Substitutions in a minibinder against an alphaproteobacterial cytochrome c domain-containing protein

The target was a cytochrome c domain-containing protein from Alphaproteobacteria.

Target sequence: MFLSIIILPQVIKADDLFDLGKKIFLEKGNCTTCHTLNDANSYGNVGPNLDEIKPDIARILLAVTNGIGVMPSYEGELSKSEIIAVATYVAQITN

Starting binder sequence: NNKKNRLINLAALLFALAIDGDPEDFEKAKEENEEEWKEMSDEFKEFIKKMAEKIFKAKEKKEKGEISDEEFKKVADEAEKEFAKVLKN

Computed backbone of the complex, before any changes:
């Protein structure tokens, strides 16, 4: 049985939150299957092109938390801290 | 990255630590990011501190059995909405 590594209590620099957000986008969030985001080498086209719409962090937080249309809610799949991290990454890299 | 991004990133970190961390983690993050914290307006600092205080109080009540996990989730969801609203501009 593997011990889970609890990452967030060890994240004390703001840049580390950005890095966690990118990791979530690529891996646990699996966002690349649906979205285009050039920084992540993501070219999915089921959902909006994030480089084009340049969503602010508020829009990203609410969409990932609640879902919208065909995009599922990630509540229960990602912690609120992980949702905050991915929203920080996407907003920063697109704006 | 510009100054706005650095301040938003710190605010996001402090919010995340309020939700999933404890007051010590929150204070340590403020210390480790002192340059960005000092650059925030007093109004923005006060918002962050009040938001964290509400969350920590709700955590204490949950730990004591005074509120349910669902009631705490409501507090966290409201904080997320307020955070999103403040960061929009």
């Amino acid at each position: 049985m593997f011990l889970s590594i609890i990452i967030l209590p060890q994240v004390i620099k703001a840049d580390d939150l950005f890095d966690l957000g990118k990791k979530i986008f690529l891996e646990k969030g699996n966002c690349t299957t649906c979205h285009t985001l050039n920084d992540a080498n993501s070219y999915g086209n089921v959902g909006p092109n994030l480089d084009e719409i340049k969503p602010d962090i508020a829009r990203i937080l609410l969409a990932v938390t609640n879902g919208i249309g065909v995009m599922p809610s990630y509540e229960g799949e990602l912690s609120k801290s992980e949702i905050i991290a991915v929203a920080t990454y996407v907003a920063q890299i697109t704006n | 990255n510009n100054k706005k991004n650095r301040l938003i990133n710190l605010a996001a970190l402090l919010f995340a630590l309020a939700i999933d961390g404890d007051p010590e983690d929150f204070e340590k993050a403020k210390e480790e990011n002192e340059e960005e914290w000092k650059e925030m307006s007093d109004e923005f600092k006060e918002f962050i501190k009040k938001m964290a205080e509400k969350i920590f109080k709700a955590k204490e009540k949950k730990e004591k059995g005074e509120i349910s996990d669902e009631e705490f989730k409501k507090v966290a969801d409201e904080a997320e909405k307020e955070f999103a609203k403040v960061l929009k501009n």

All structures were generated by modelling, and all effects on binding were predicted from them rather than measured.

The first design, N33L+L87V, underperformed the starting binder in silico. In a binder loop, N33 had hydrogen-bonded to the backbone of target I12 and A14 and rested against K13. Leucine, whose side chain cannot form such bonds, kept no stable contact. In helix 5, L87 had packed against target I57, whereas the shorter valine only grazed I57 and A58. Either loss could have contributed, and the starting binder remained the parent.

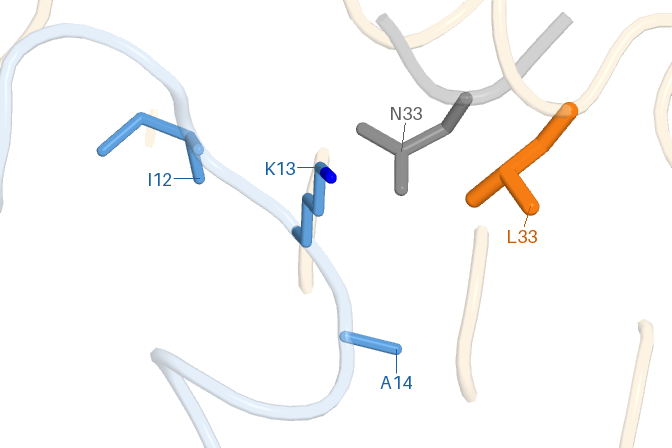
N33L beside target I12, K13 and A14, with the old side chain in gray, the new one in orange and target residues in blue. Each close-up shows one of several predicted models, with close polar atoms joined by dashes; the discussion ignores those that don't recur across predictions.

A12Y+A29I was computed to be strongly unfavorable. Binder A12, in helix 1, had lain at the edge of contact with target L17, I84 and T88, and A29, in helix 2, had brushed target I12. The design could not be placed reliably on the target. The larger side chains may have lacked room where the alanines had fitted.

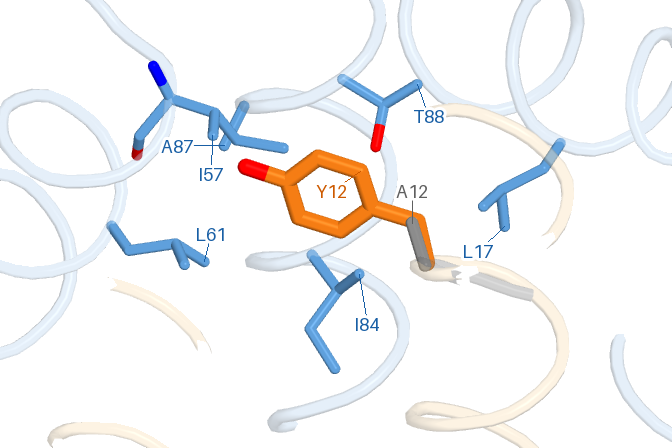
A12Y laid onto the parent's pose, among target L17, I57, L61, I84, A87 and T88.

Predicted binding was much weaker with D20N+E32I. In helix 1, D20 had touched target L8 and hydrogen-bonded to both the side chain and backbone of S81. In helix 2, E32 had leaned on target I12 and made a backbone hydrogen bond with K13. Each substitution removed a negative charge, but no dependable model of the complex emerged to show which mattered.

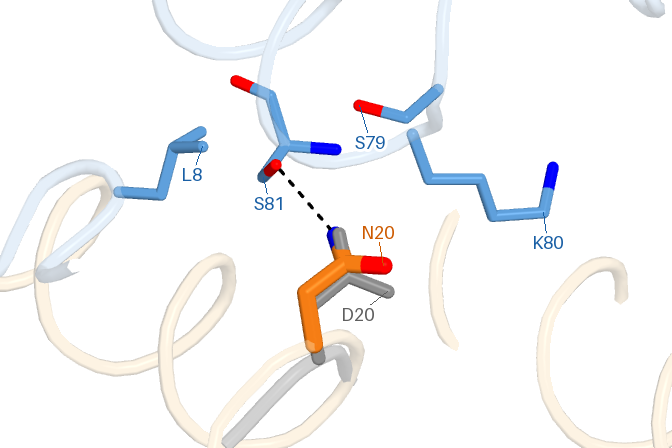
D20N with target L8, S79, K80 and S81.

A16I+I19D, both in helix 1, gave a poorer predicted binder. A16 had contacted only target S81, and isoleucine also reached L8, L17 and I84. However, aspartate at binder position 19 largely gave up the packing against target K80, despite their opposite charges, and binder D20 lost its packing and backbone bond to target S81. Position 19 may need a nonpolar group to cover the lysine's hydrocarbon stem.

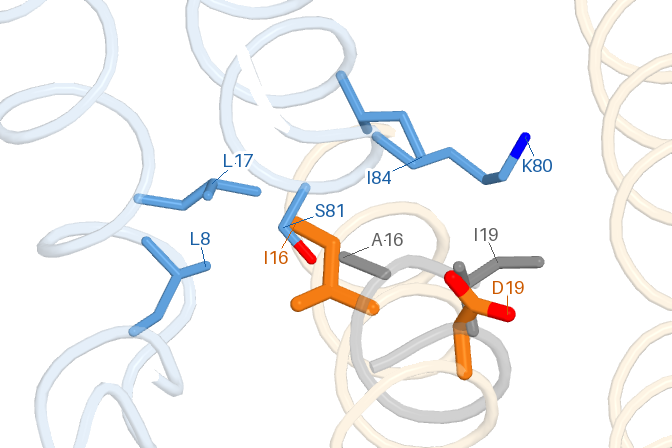
A16I+I19D with target L8, L17, K80, S81 and I84.

A12V+E32M produced a large predicted loss. The model settled on no trustworthy binding arrangement, so the fate of binder E32's contacts with target I12 and K13 was unknown. Even valine may have crowded the space facing target L17, I84 and T88, although replacing the glutamate could equally have been responsible.

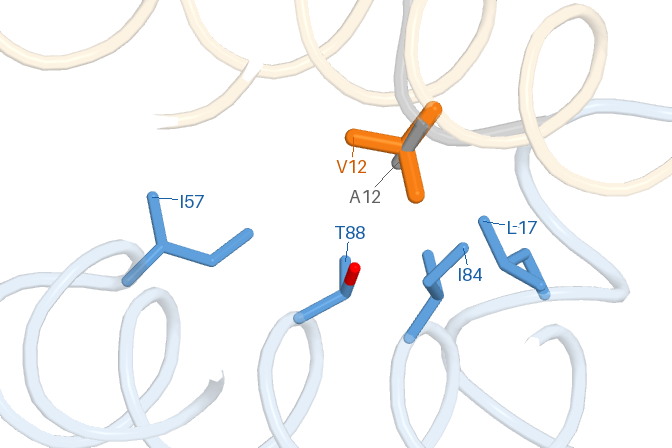
A12V near target L17, I57, I84 and T88.

L13M+L17F+D77Y underperformed the parent by a wide margin in silico. In helix 1, L13 had lain along target V11, I12 and K13, while binder L17 had just reached V11. In helix 5, D77 had formed a salt bridge with target K80. Tyrosine could not preserve that charge pairing, but the modelled complex was too uncertain to trace the loss to any one site.

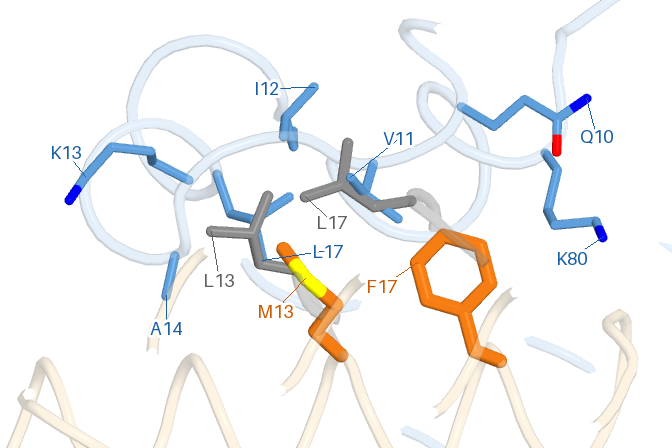
L13M+L17F with target Q10, V11, I12, K13, A14, L17 and K80.

A16V+I19L was a better predicted binder and became the parent. Binder V16 packed against target L17 and I84 as well as S81, and L19 kept the contact with target K80. Backbone hydrogen bonds involving binder positions 16, 20 and 33 disappeared, so added hydrophobic packing plausibly outweighed them. The contrast with A16I+I19D could reflect the smaller residue at 16, the nonpolar one at 19, or both.

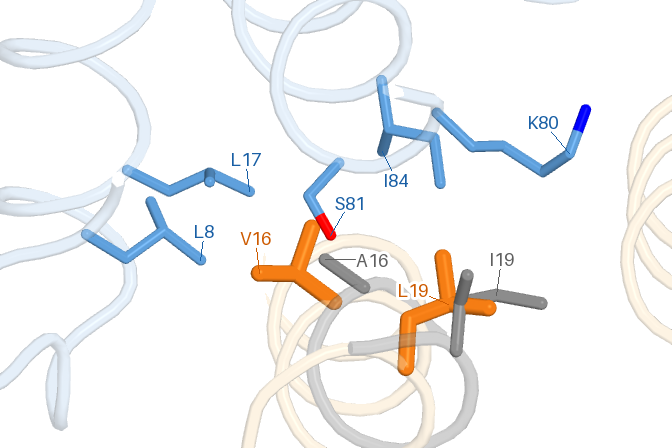
A16V+I19L with target L8, L17, K80, S81 and I84.

E80F+A84I, in helix 5, brought a predicted gain and was carried forward. Binder E80 had made a hydrogen bond to target T65 and a salt bridge with target K80. Phenylalanine gave up those bonds but spread across target L61, T65, K80 and I84. At binder position 84, isoleucine extended the contact from target A58 to L61 and L62. Together they probably buried more of the nonpolar surface on the target's helices.

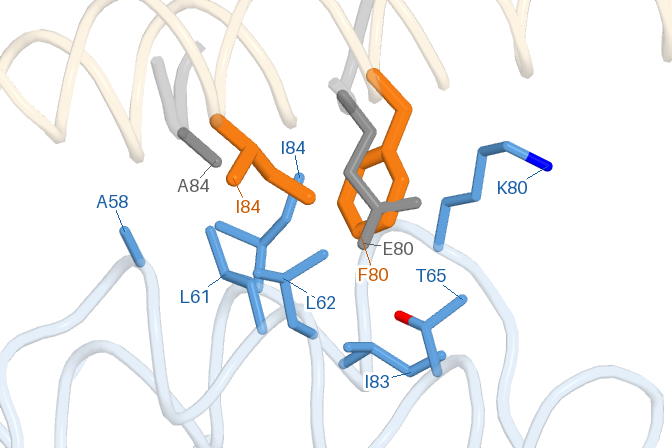
E80F+A84I with target A58, L61, L62, T65, K80, I83 and I84.

With D20N+F80S, predicted binding was far weaker than for the new parent. Binder N20 retained the hydrogen bond to target S81. Serine, by contrast, lost the ring's packing against target L61, T65 and I84 and scarcely reached K80. Uncovering this patch seemed the likelier cause, although D20N was not tested alone.

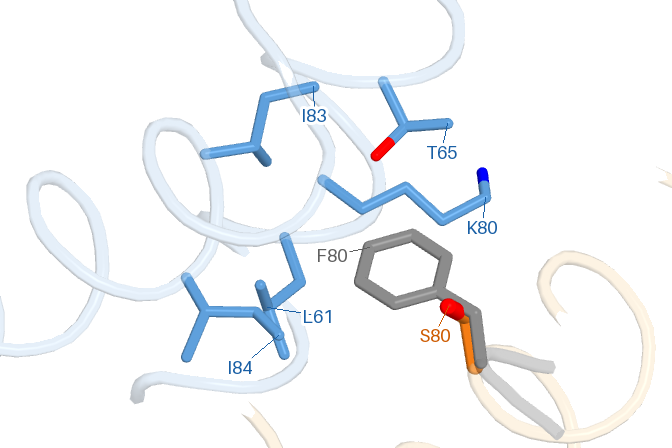
F80S facing target L61, T65, K80, I83 and I84.

N9T+A76Q left predicted binding essentially unchanged and was not kept. In helix 1, T9 preserved the asparagine's hydrogen bond to target Q92 and added packing against A14 and T88. In helix 5, Q76 rested on target K80 as alanine had. Elsewhere, binder K88 lost contact with target A58. Both substituted sites appeared tolerant of these polar side chains.

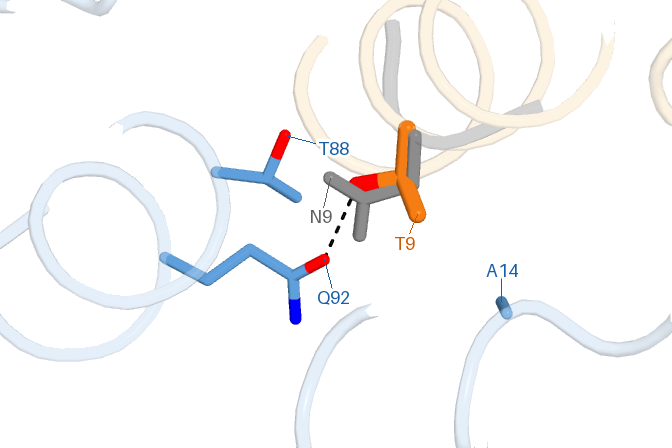
N9T with target A14, T88 and Q92.

N5M+K38N+K88A outperformed the parent in silico and replaced it. In the parent's helix 1, N5 had only skimmed target N95, whereas methionine packed against Q92. Position 38, in helix 3, had no lasting target contact before or after, and K88A in helix 5 lost most of its contact with target A58. The methionine's packing may have helped, as may the removal of positive charge, but the effects were not separated.

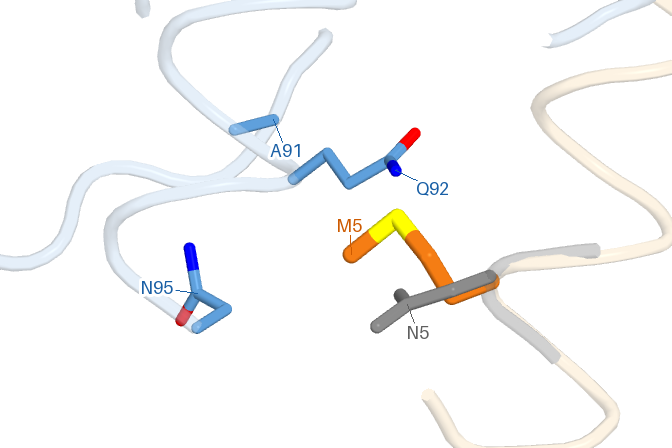
N5M near target A91, Q92 and N95.

L17S+K28Y was computed to be neutral, and the parent was retained. Binder S17 hydrogen-bonded to the backbone of target V11, which leucine had hardly touched. In helix 2, Y28 packed against target I12 more fully than lysine had, and binder V16 also gained contact with target V11. These additions along the target's loop yielded no net predicted benefit.

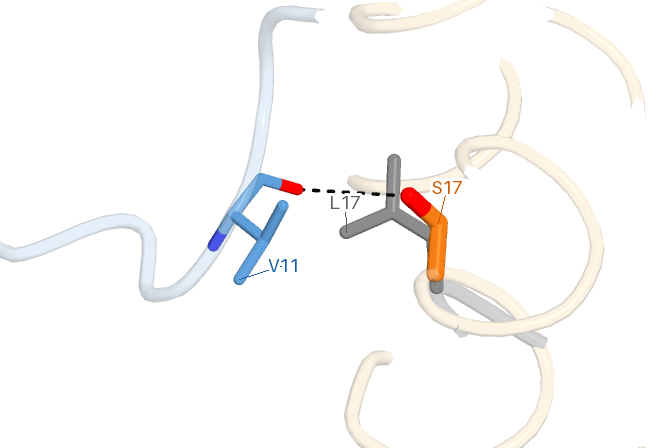
L17S beside target V11.

N9L+F15A performed about as well as the parent in silico and was not adopted. Binder L9 exchanged the hydrogen bond to target Q92 for packing against T88 and Q92. Further along helix 1, A15 lost most of the ring's contact with target I84, while binder F80 picked up target I83. The changes may have offset each other, or neither may have mattered much.

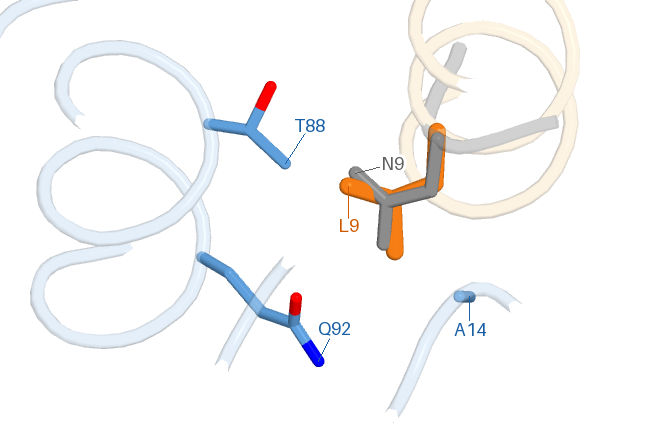
N9L with target A14, T88 and Q92.

D77S+F80K was a much poorer predicted binder. Serine removed an acid from beside target E75 but also broke the salt bridge with target K80. The binder's new lysine hydrogen-bonded to target T65 and paired with E75, yet lost the ring's contacts with target L61 and I84. The new polar bonds apparently could not replace the lost packing and charge pair.

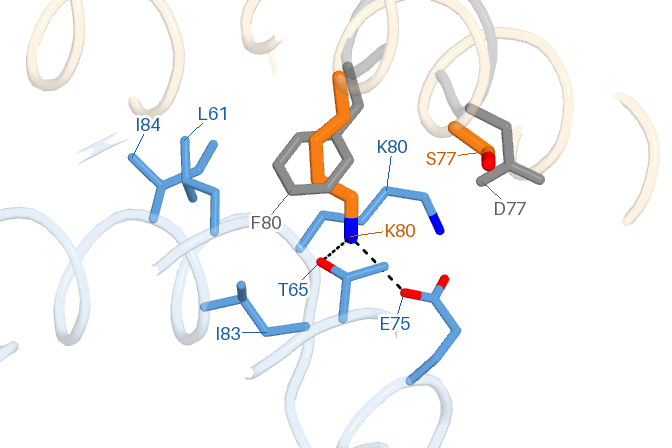
D77S+F80K with target L61, T65, E75, K80, I83 and I84.

M5L+A12G+L87Y led to a steep predicted loss. Binder L5 contacted target N95 instead of Q92, G12 lost alanine's faint contact with target T88, and Y87 reached beyond target I57 to A58 and L61. These contacts did not explain the result. One possibility is that glycine, a poor helix former, destabilized helix 1.

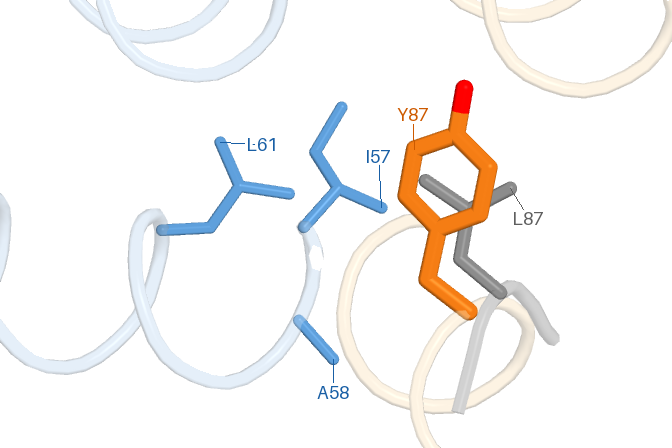
L87Y beside target I57, A58 and L61.

D20M+A76Y was computed to be highly unfavorable. Methionine could not maintain the hydrogen bond from binder D20 to target S81 and made only a glancing contact there. Binder Y76 still lay against target K80. Losing the polar bond was a plausible cause, although tyrosine's bulk may also have been costly.

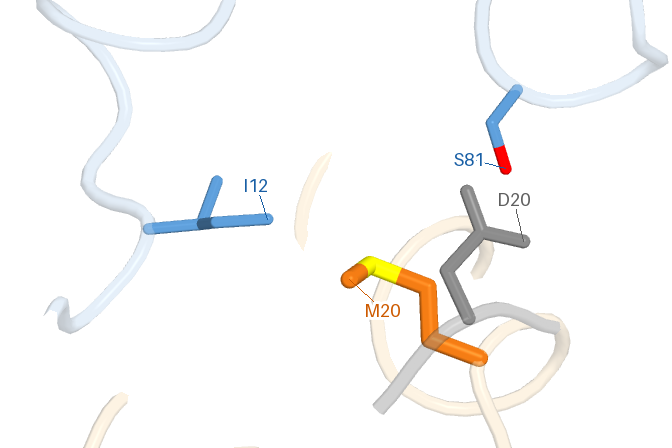
D20M near target I12 and S81.

For D77W+I84T, predicted binding was much weaker. Binder W77 packed against target T65 and K80 but could not form the aspartate's salt bridge. Binder T84 lost target A58 and brought a hydroxyl group to the hydrophobic surface of target L61 and L62. Both changes may have matched the local chemistry less well.

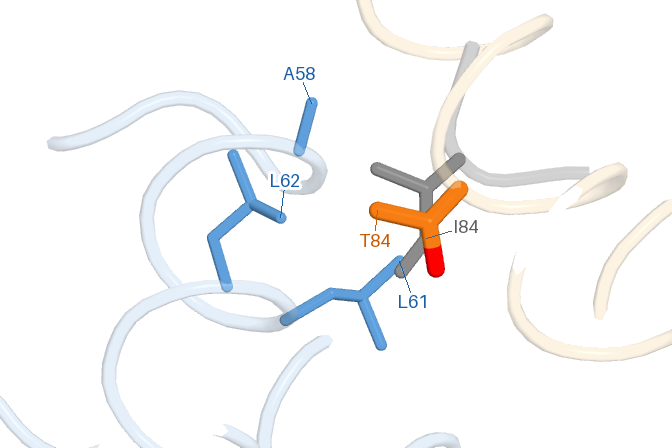
I84T with target A58, L61 and L62.

D77Y+F80W greatly underperformed the parent in silico. Tyrosine stayed against target K80 without the salt bridge, and tryptophan kept target T65, K80 and I84 but lost L61. Binder L19 and A76 also lost their packing against target K80, suggesting that the larger rings disturbed the fit around that lysine.

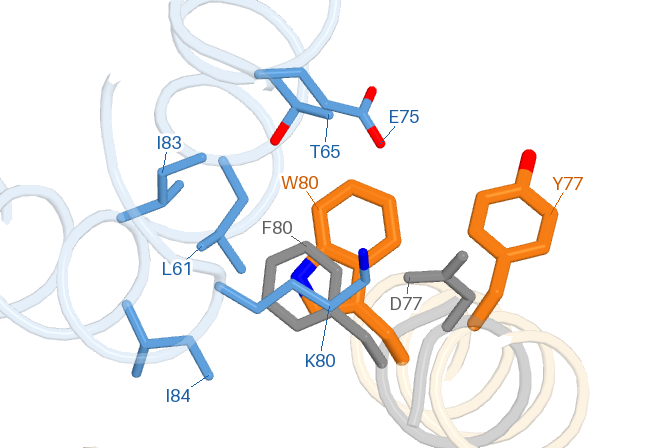
D77Y+F80W with target L61, T65, E75, K80, I83 and I84.

The best design overall carried N5M+A16V+I19L+K38N+E80F+A84I+K88A. It was a far better predicted binder than the starting sequence, and its interface was modelled with confidence.

Final binder sequence: NNKKMRLINLAALLFVLALDGDPEDFEKAKEENEEEWNEMSDEFKEFIKKMAEKIFKAKEKKEKGEISDEEFKKVADEAFKEFIKVLAN

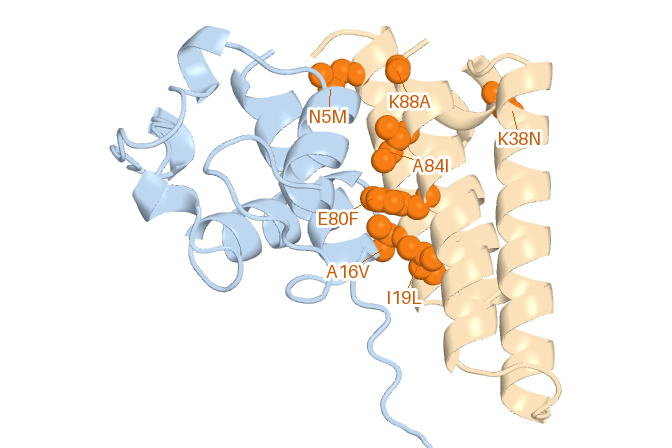
The final complex, with the target in pale blue, the binder in pale orange and side chains that differ from the start as orange spheres.

The predictions favored an interface carried by binder helices 1 and 5. On helix 5, they preferred phenylalanine at 80, over target L61, T65, K80 and I84, together with isoleucine at 84, over target A58, L61 and L62. Binder D77 supplied a salt bridge to target K80, and binder L87 covered target I57. On helix 1, they favored aliphatic side chains, with V16 against target S81 and I84 and L19 against target K80, alongside a hydrogen bond from binder D20 to target S81. Binder L13 packed along target V11 to K13, and methionine at 5, against target Q92, was part of a favorable combination. Binder positions 9, 15 and 28 appeared more permissive.

The predictions disfavored designs with serine, lysine or tryptophan at binder position 80, threonine at 84 or aspartate at 19, and every design that replaced binder A12, L13, D20, E32, N33, D77 or L87. Because substitutions always came in groups, these single-position preferences remained inferences. Overall, the favored designs added closely fitting hydrophobic side chains while keeping alanine at 12 and the aspartates at 20 and 77.